User: The target is inositol-1-monophosphatase.

Target sequence: MHPMLNIAVRAARAAGKILVKNFEQGQDLKATQKSPNDWVTELDKAAEDIIIATIKKSYPKHGFVAEESGVHSGEENDYQWVIDPLDGTTNYLRGIPHFCISIALMHKGATQQAVVYDPLREELFTASRGAGAQLNGRRLRVTALPDLNGALLATGFPFRAKHRMPEYQAIFSQLFEFCADMRRAGAAALDLAYVASGRLDAYWEMGLKPWDTAAGDLLVREAGGIVTDFAGGHNYLESGNVVAGAPKVMKQLLAEIRPHLTDTLKR

Starting minibinder: MKTALDVYFENPEGYKLYDAVSYVFQINGFPDGDKLTDEELEELIEQVREYLEADGEDFDEDLARAFFEALQ

Backbone model:
Amino acid sequence: MHPMLNIAVRAARAAGKILVKNFEQGQDLKATQKSPNDWVTELDKAAEDIIIATIKKSYPKHGFVAEESGVHSGEENDYQWVIDPLDGTTNYLRGIPHFCISIALMHKGATQQAVVYDPLREELFTASRGAGAQLNGRRLRVTALPDLNGALLATGFPFRAKHRMPEYQAIFSQLFEFCADMRRAGAAALDLAYVASGRLDAYWEMGLKPWDTAAGDLLVREAGGIVTDFAGGHNYLESGNVVAGAPKVMKQLLAEIRPHLTDTLKR
Amino acid sequence: MKTALDVYFENPEGYKLYDAVSYVFQINGFPDGDKLTDEELEELIEQVREYLEADGEDFDEDLARAFFEALQ
């Protein structure tokens, strides 16, 4: 295991303990809280602080990009840790047991180490660039499905980009003509990890942030999958418009969505 | 317009080259909408060659150029 990946795993496990404890006790806390947003915000920050503190012990010069605290410049700016301490916040708040921690080490804008940790299911997804992707030490591969027929896809609604709803609906309708079903589970990093694991054949979503996708990007690629923007290009980390999947499924998926793309969504 | 992925689909044995080209292009952080100069392209080609040859992989320069043309 790469040393940086080992530190990320330790950080994810430490934060995971906080998330599980508060999830099991969350119904009691809801009964005594004035606002659920205040409770979840404090939890997100506590989990993020543990992750950052754990990593800084070994890599004090590295930078951070974190959902709650924003950008933390380091002395070695080529190295940045991209962190989502709780992906699936709405699920967590509502007691739906589907959420994770996402940690990526990026070097010069490309993910080198990835962790997606589901602490309730005890599922640890890891990848180091060039070393493959794993779930609890077991090597991952995307599916070999030859096209969209029989495919299980995942997606999310474009809540951060509601002006995209006409394009989203057209793409949804087009893909549903071919696939077996779609999942809208509410945790983007788990959707990507599930593509890498062969549980899903592909995933598509608009308007994501880097902490939603940076770790899952490497997981999918190290499992033999493909990650692109909606035009099949390379701009997905910047644009937040992501398609990921098994190679042959991706071929048909991208061809089917192409007629529904506007100029700004092609990027 | 042909994407880098379209080039890969025409050359499916080239997955490792497609992935290496995508990685090298990404870590060099080229400006949005700008095309590579001839000097930049040759530098990226050399980076891909070194990356693949370190793993003992053969390097198909013509296919690598087709990938980079499609990424611009």

Advisor: All structures and outcomes here are computed predictions, untested by experiment.

User: Binder Tyr51, in helix 3, grazes target Arg129. Is Tyr51→Trp a help, a hindrance or neither?

Advisor: A large predicted hindrance. The mutant has no reliable placement on the target. The bigger ring may fit poorly, but so faint a contact hardly explains the loss.

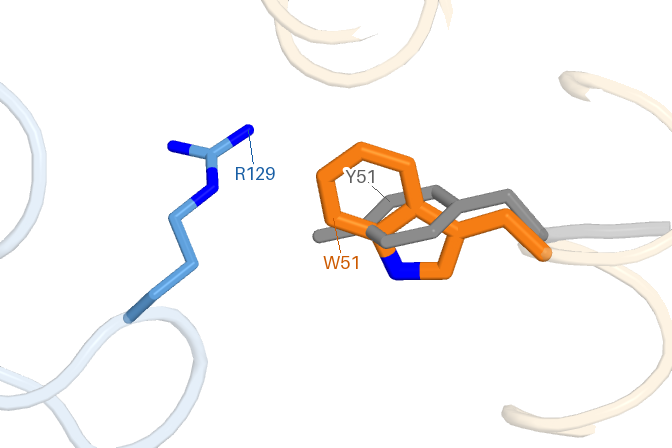
Tyr51→Trp near target Arg129, with the old side chain gray, the new one orange and target residues blue. Only one of the repeated predictions is pictured each time, with dashes for its possible hydrogen bonds; the text goes by what most predictions agree on, which may be fewer bonds.

User: In helix 2, binder Tyr15 hydrogen-bonds to the backbone of target Arg221 and Gly225 and rests on Gly224. How would affinity compare with Tyr15→Asn?

Advisor: Predicted affinity is far lower, and the binding position becomes uncertain. Asparagine is probably too short to reach that backbone or cover the glycine.

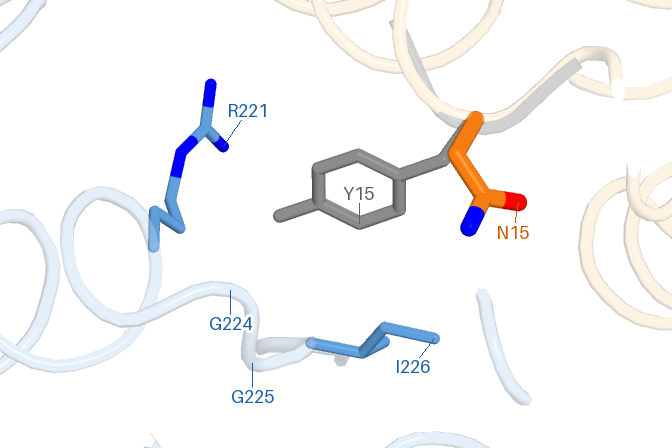
Tyr15→Asn laid onto the earlier pose, with target Arg221, Gly224, Gly225 and Ile226.

User: Is Tyr15→Phe, at that same site, a gain or a loss?

Advisor: Seemingly a loss in the predictions. The ring still covers target Gly224, but the hydrogen bonds vanish, suggesting that the hydroxyl matters. Elsewhere, binder Phe25 meets target His234, while binder Gln26 stops leaning on target Gly109.

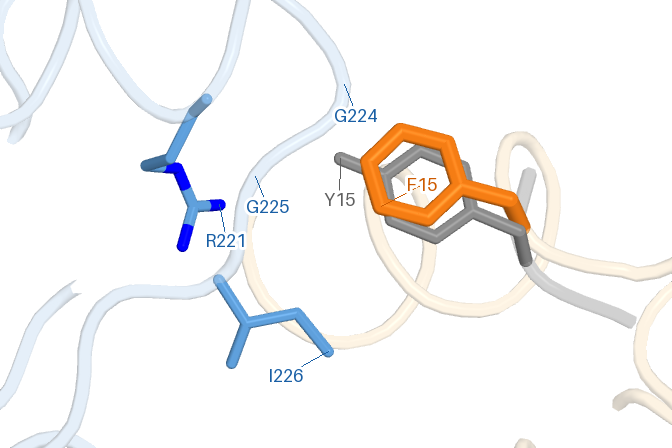
Tyr15→Phe with target Arg221, Gly224, Gly225 and Ile226.

User: Binder Ile27, in helix 2, brushes target His107, Lys108 and Ala110. Would Ile27→Leu make a stronger or weaker binder?

Advisor: Much weaker, as modelled, with no dependable docking. Isoleucine's branching may matter, though these light contacts leave the cause unclear.

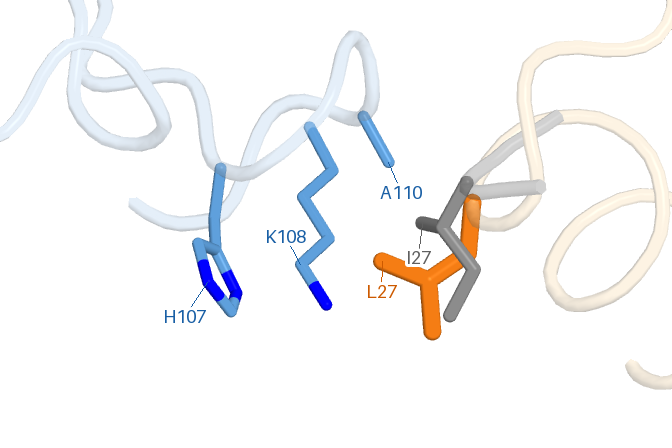
Ile27→Leu beside target His107, Lys108 and Ala110.

User: Also in helix 2, binder Asp19 forms salt bridges with target Arg129 and Arg221, while binder Ser22 skims target Arg221 and His234. What is the verdict on Asp19→Gln with Ser22→Leu?

Advisor: A predicted help, so this mutant replaces the starting design as the incumbent. Gln19 lies against target Arg221 without the salt bridges, and Leu22 just reaches target His234. A longer, neutral side chain may fit the arginine better, but this pairing alone cannot assign credit.

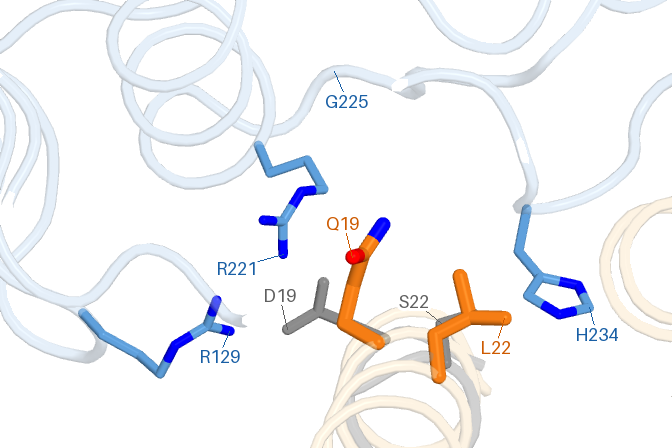
Asp19→Gln and Ser22→Leu with target Arg129, Arg221, Gly225 and His234.

User: Binder Phe9, in helix 1, leans on target Lys251. Imagine the incumbent with Phe9→Tyr: how does affinity compare?

Advisor: It is predicted to be far lower, and no convincing complex forms. The added hydroxyl may be crowded or buried without a partner.

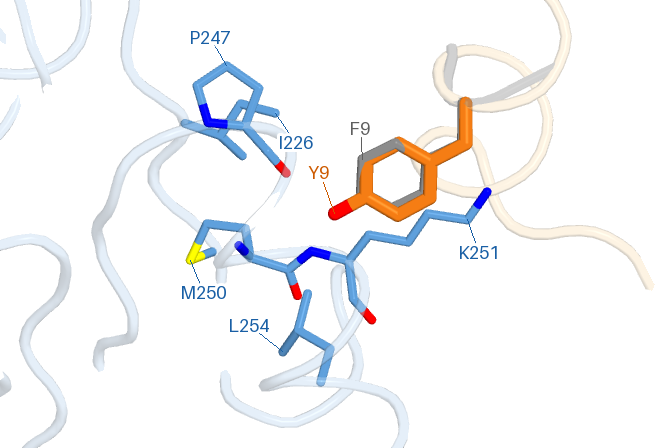
Phe9→Tyr laid onto the earlier pose, with target Ile226, Pro247, Met250, Lys251 and Leu254.

User: Binder Tyr23, in helix 2, sits against target Ala110 and Arg129 and hydrogen-bonds to Gln112. Is Tyr23→Asp a gain or a loss?

Advisor: A large computed loss. Asp23 trades those contacts for a salt bridge with target Arg221, which apparently cannot replace the ring's broad surface and hydrogen bond.

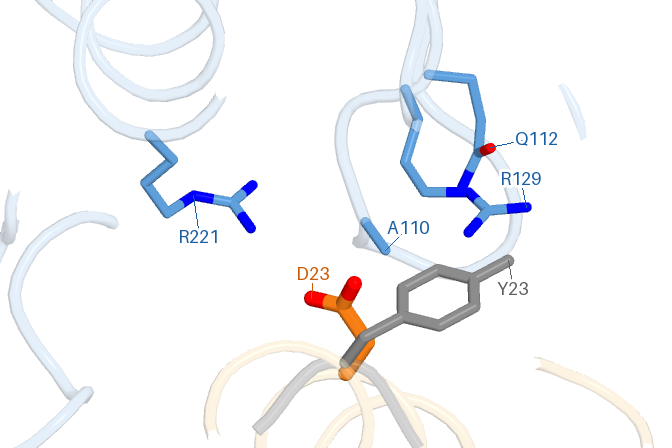
Tyr23→Asp with target Ala110, Gln112, Arg129 and Arg221.

User: Binder Val21, in helix 2, has no lasting target contact, and its loop residue Asp32 grazes target His234 and Asn235. Stronger or weaker with Val21→Leu and Asp32→Pro?

Advisor: Far weaker in the predictions, with no settled binding position. Leucine might crowd the binder's fold, or proline might distort the loop; their effects cannot be separated.

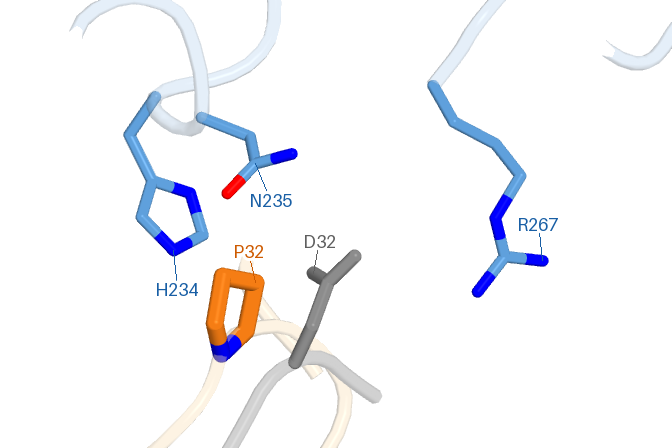
Asp32→Pro laid onto the earlier pose, with target His234, Asn235 and Arg267.

User: Binder Leu5, in helix 1, nestles against target Ile226 and Gly232. Does Leu5→Phe help or hinder?

Advisor: It is predicted to hinder greatly. The mutant cannot be placed reliably, perhaps because a rigid ring overfills a space that suits leucine.

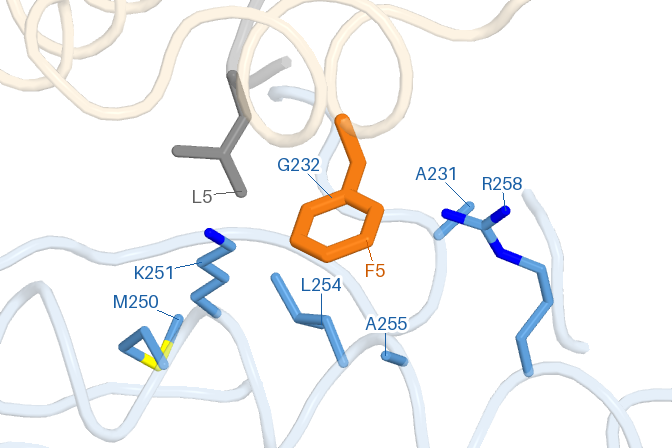
Leu5→Phe with target residues including Gly232, Met250, Lys251 and Leu254.

User: Back at binder Phe9, against target Lys251, how would affinity compare with Phe9→Glu?

Advisor: Expected affinity is far lower, with no trustworthy docking despite the chance of pairing charges. Since tyrosine also fails, this site probably prefers a wholly nonpolar side chain.

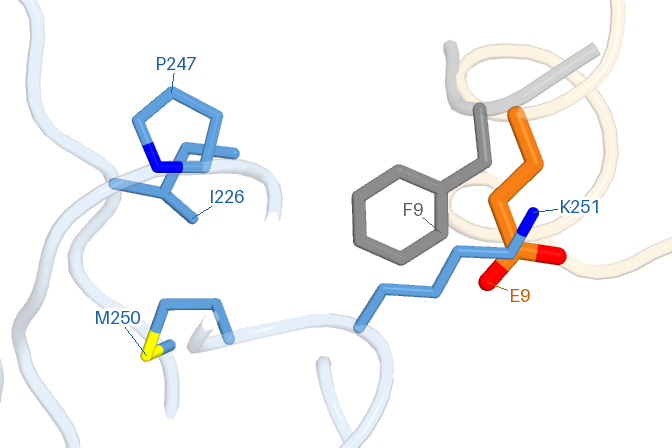
Phe9→Glu laid onto the earlier pose, with target Ile226, Pro247, Met250 and Lys251.

User: Binder Asp55, in helix 3, makes no consistent target contact. Is Asp55→Arg a gain or a loss?

Advisor: A predicted gain, and it joins the incumbent. Arg55 only brushes target Gly130, so contacts do not explain the result. Altered overall charge is one possibility.

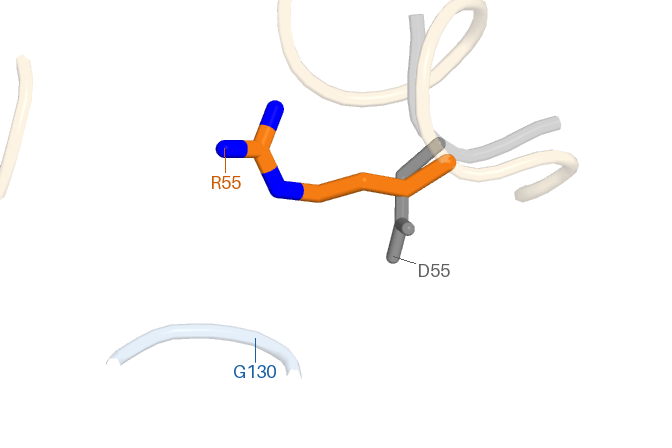
Asp55→Arg near target Gly130.

User: Binder Pro31, in a loop, also lacks a stable target contact. Would Pro31→Lys make binding stronger or weaker?

Advisor: Stronger, as computed, making this the new incumbent. Lys31 forms a salt bridge with target Glu238. Binder Tyr15 and Tyr18 also settle against target Ile226, and Tyr18 hydrogen-bonds to target His234. Both the charge pair and a freer loop may help seat helix 2.

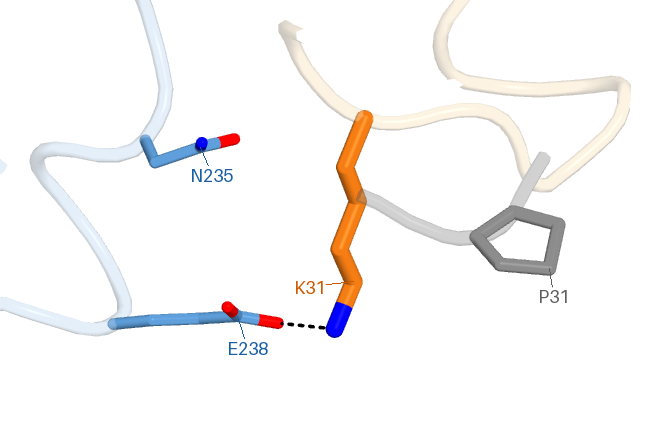
Pro31→Lys with target Asn235 and Glu238, the old binder laid onto the new pose.

User: Binder Leu22 now rests against target His234. Is the reversal Leu22→Ser a help, a hindrance or neither?

Advisor: Neither, really, in the predictions, so the incumbent keeps leucine. Ser22 touches and hydrogen-bonds to His234, and binder Gln19 bonds to the backbone of target Gly225, but the contacts just gained by binder Tyr15 and Tyr18 disappear. The tie hints that Asp19→Gln drove the earlier paired gain, although the binder has changed since.

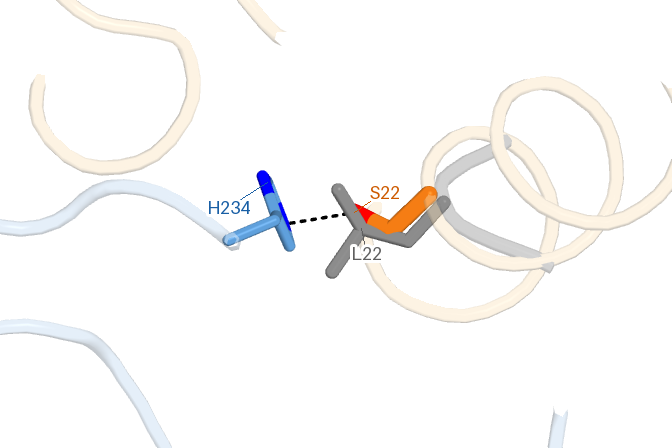
Leu22→Ser beside target His234.

User: Binder Tyr15 bonds to the backbone of target Arg221 and Gly225 and covers Gly224 and Ile226. Binder Gln26, in helix 2, bonds to the backbone of target Gly109 and lies against it and Ala110. How does affinity compare with Tyr15→Leu plus Gln26→Glu?

Advisor: Modelled affinity is lower than the incumbent's. Leu15 keeps only target Gly224, and Glu26 merely skims target Lys108, Ala110 and Arg129. Binder Tyr18 leaves target Ile226, while binder Gln19 shifts its hydrogen bond from target Arg221 to the Gly225 backbone. Losing the original backbone bonds probably hurts, but neither mutation can be blamed alone.

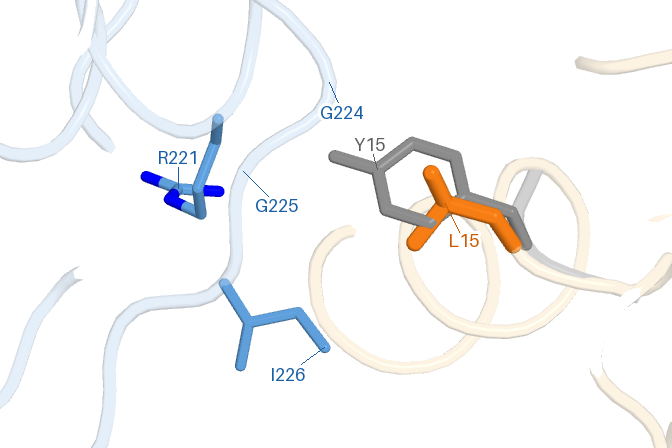
Tyr15→Leu with target Arg221, Gly224, Gly225 and Ile226.

User: With binder Gln26 on target Gly109 and Ala110, and binder Lys31 paired with target Glu238, is Gln26→Glu plus Lys31→Pro a gain or a loss?

Advisor: A large predicted loss. Glu26 pairs with target Arg221 instead, and Pro31 has no lasting contact. Target His234 loses its hydrogen bonds with binder Tyr18 and Asp32 and its contact with binder Leu22. Undoing the helpful lysine likely contributes, and glutamate may pull helix 2 out of position.

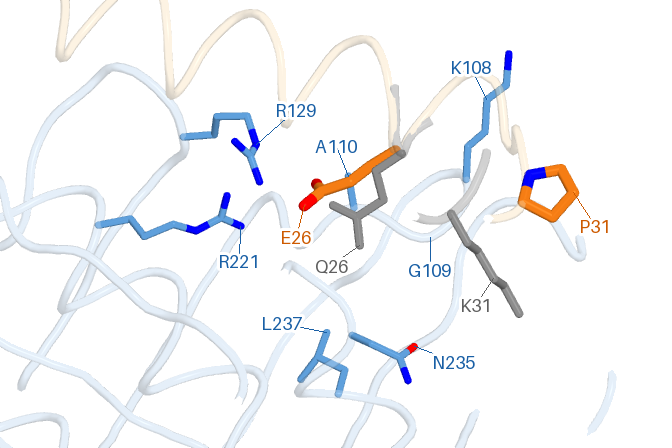
Gln26→Glu and Lys31→Pro with target residues including Gly109, Ala110, Arg221 and Asn235.

User: Which design is best overall, and what does this target want?

Advisor: The incumbent, carrying Asp19→Gln, Ser22→Leu, Pro31→Lys and Asp55→Arg, is predicted to bind far better than the start.

Its sequence: MKTALDVYFENPEGYKLYQAVLYVFQINGFKDGDKLTDEELEELIEQVREYLEARGEDFDEDLARAFFEALQ

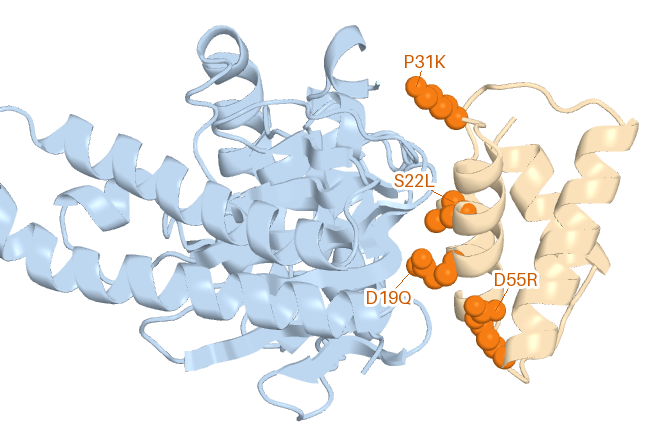
The final complex, with the target pale blue, the binder pale orange and side chains that differ from the start as orange spheres.

In binder helix 1, the predictions favor nonpolar Leu5 against target Ile226, alongside binder Tyr8, and Phe9 against target Lys251. In helix 2, they favor side chains that combine close fit with hydrogen bonding: Tyr15 at the backbone of target Arg221 and Gly225, Tyr23 at target Gln112, and probably Gln26 at target Gly109 and Gln19 at target Arg221. Binder position 27 prefers isoleucine to leucine by target Lys108, whereas position 22 accepts leucine or serine.

They also favor lysine at binder position 31, facing target Glu238, with binder Tyr18 and Asp32 holding target His234, and arginine at binder position 55 for unclear reasons. They disfavor bulkier rings at binder positions 5 and 51, polar groups at 9, removing the hydroxyl or ring at 15, and trading the ring at 23 for a salt bridge.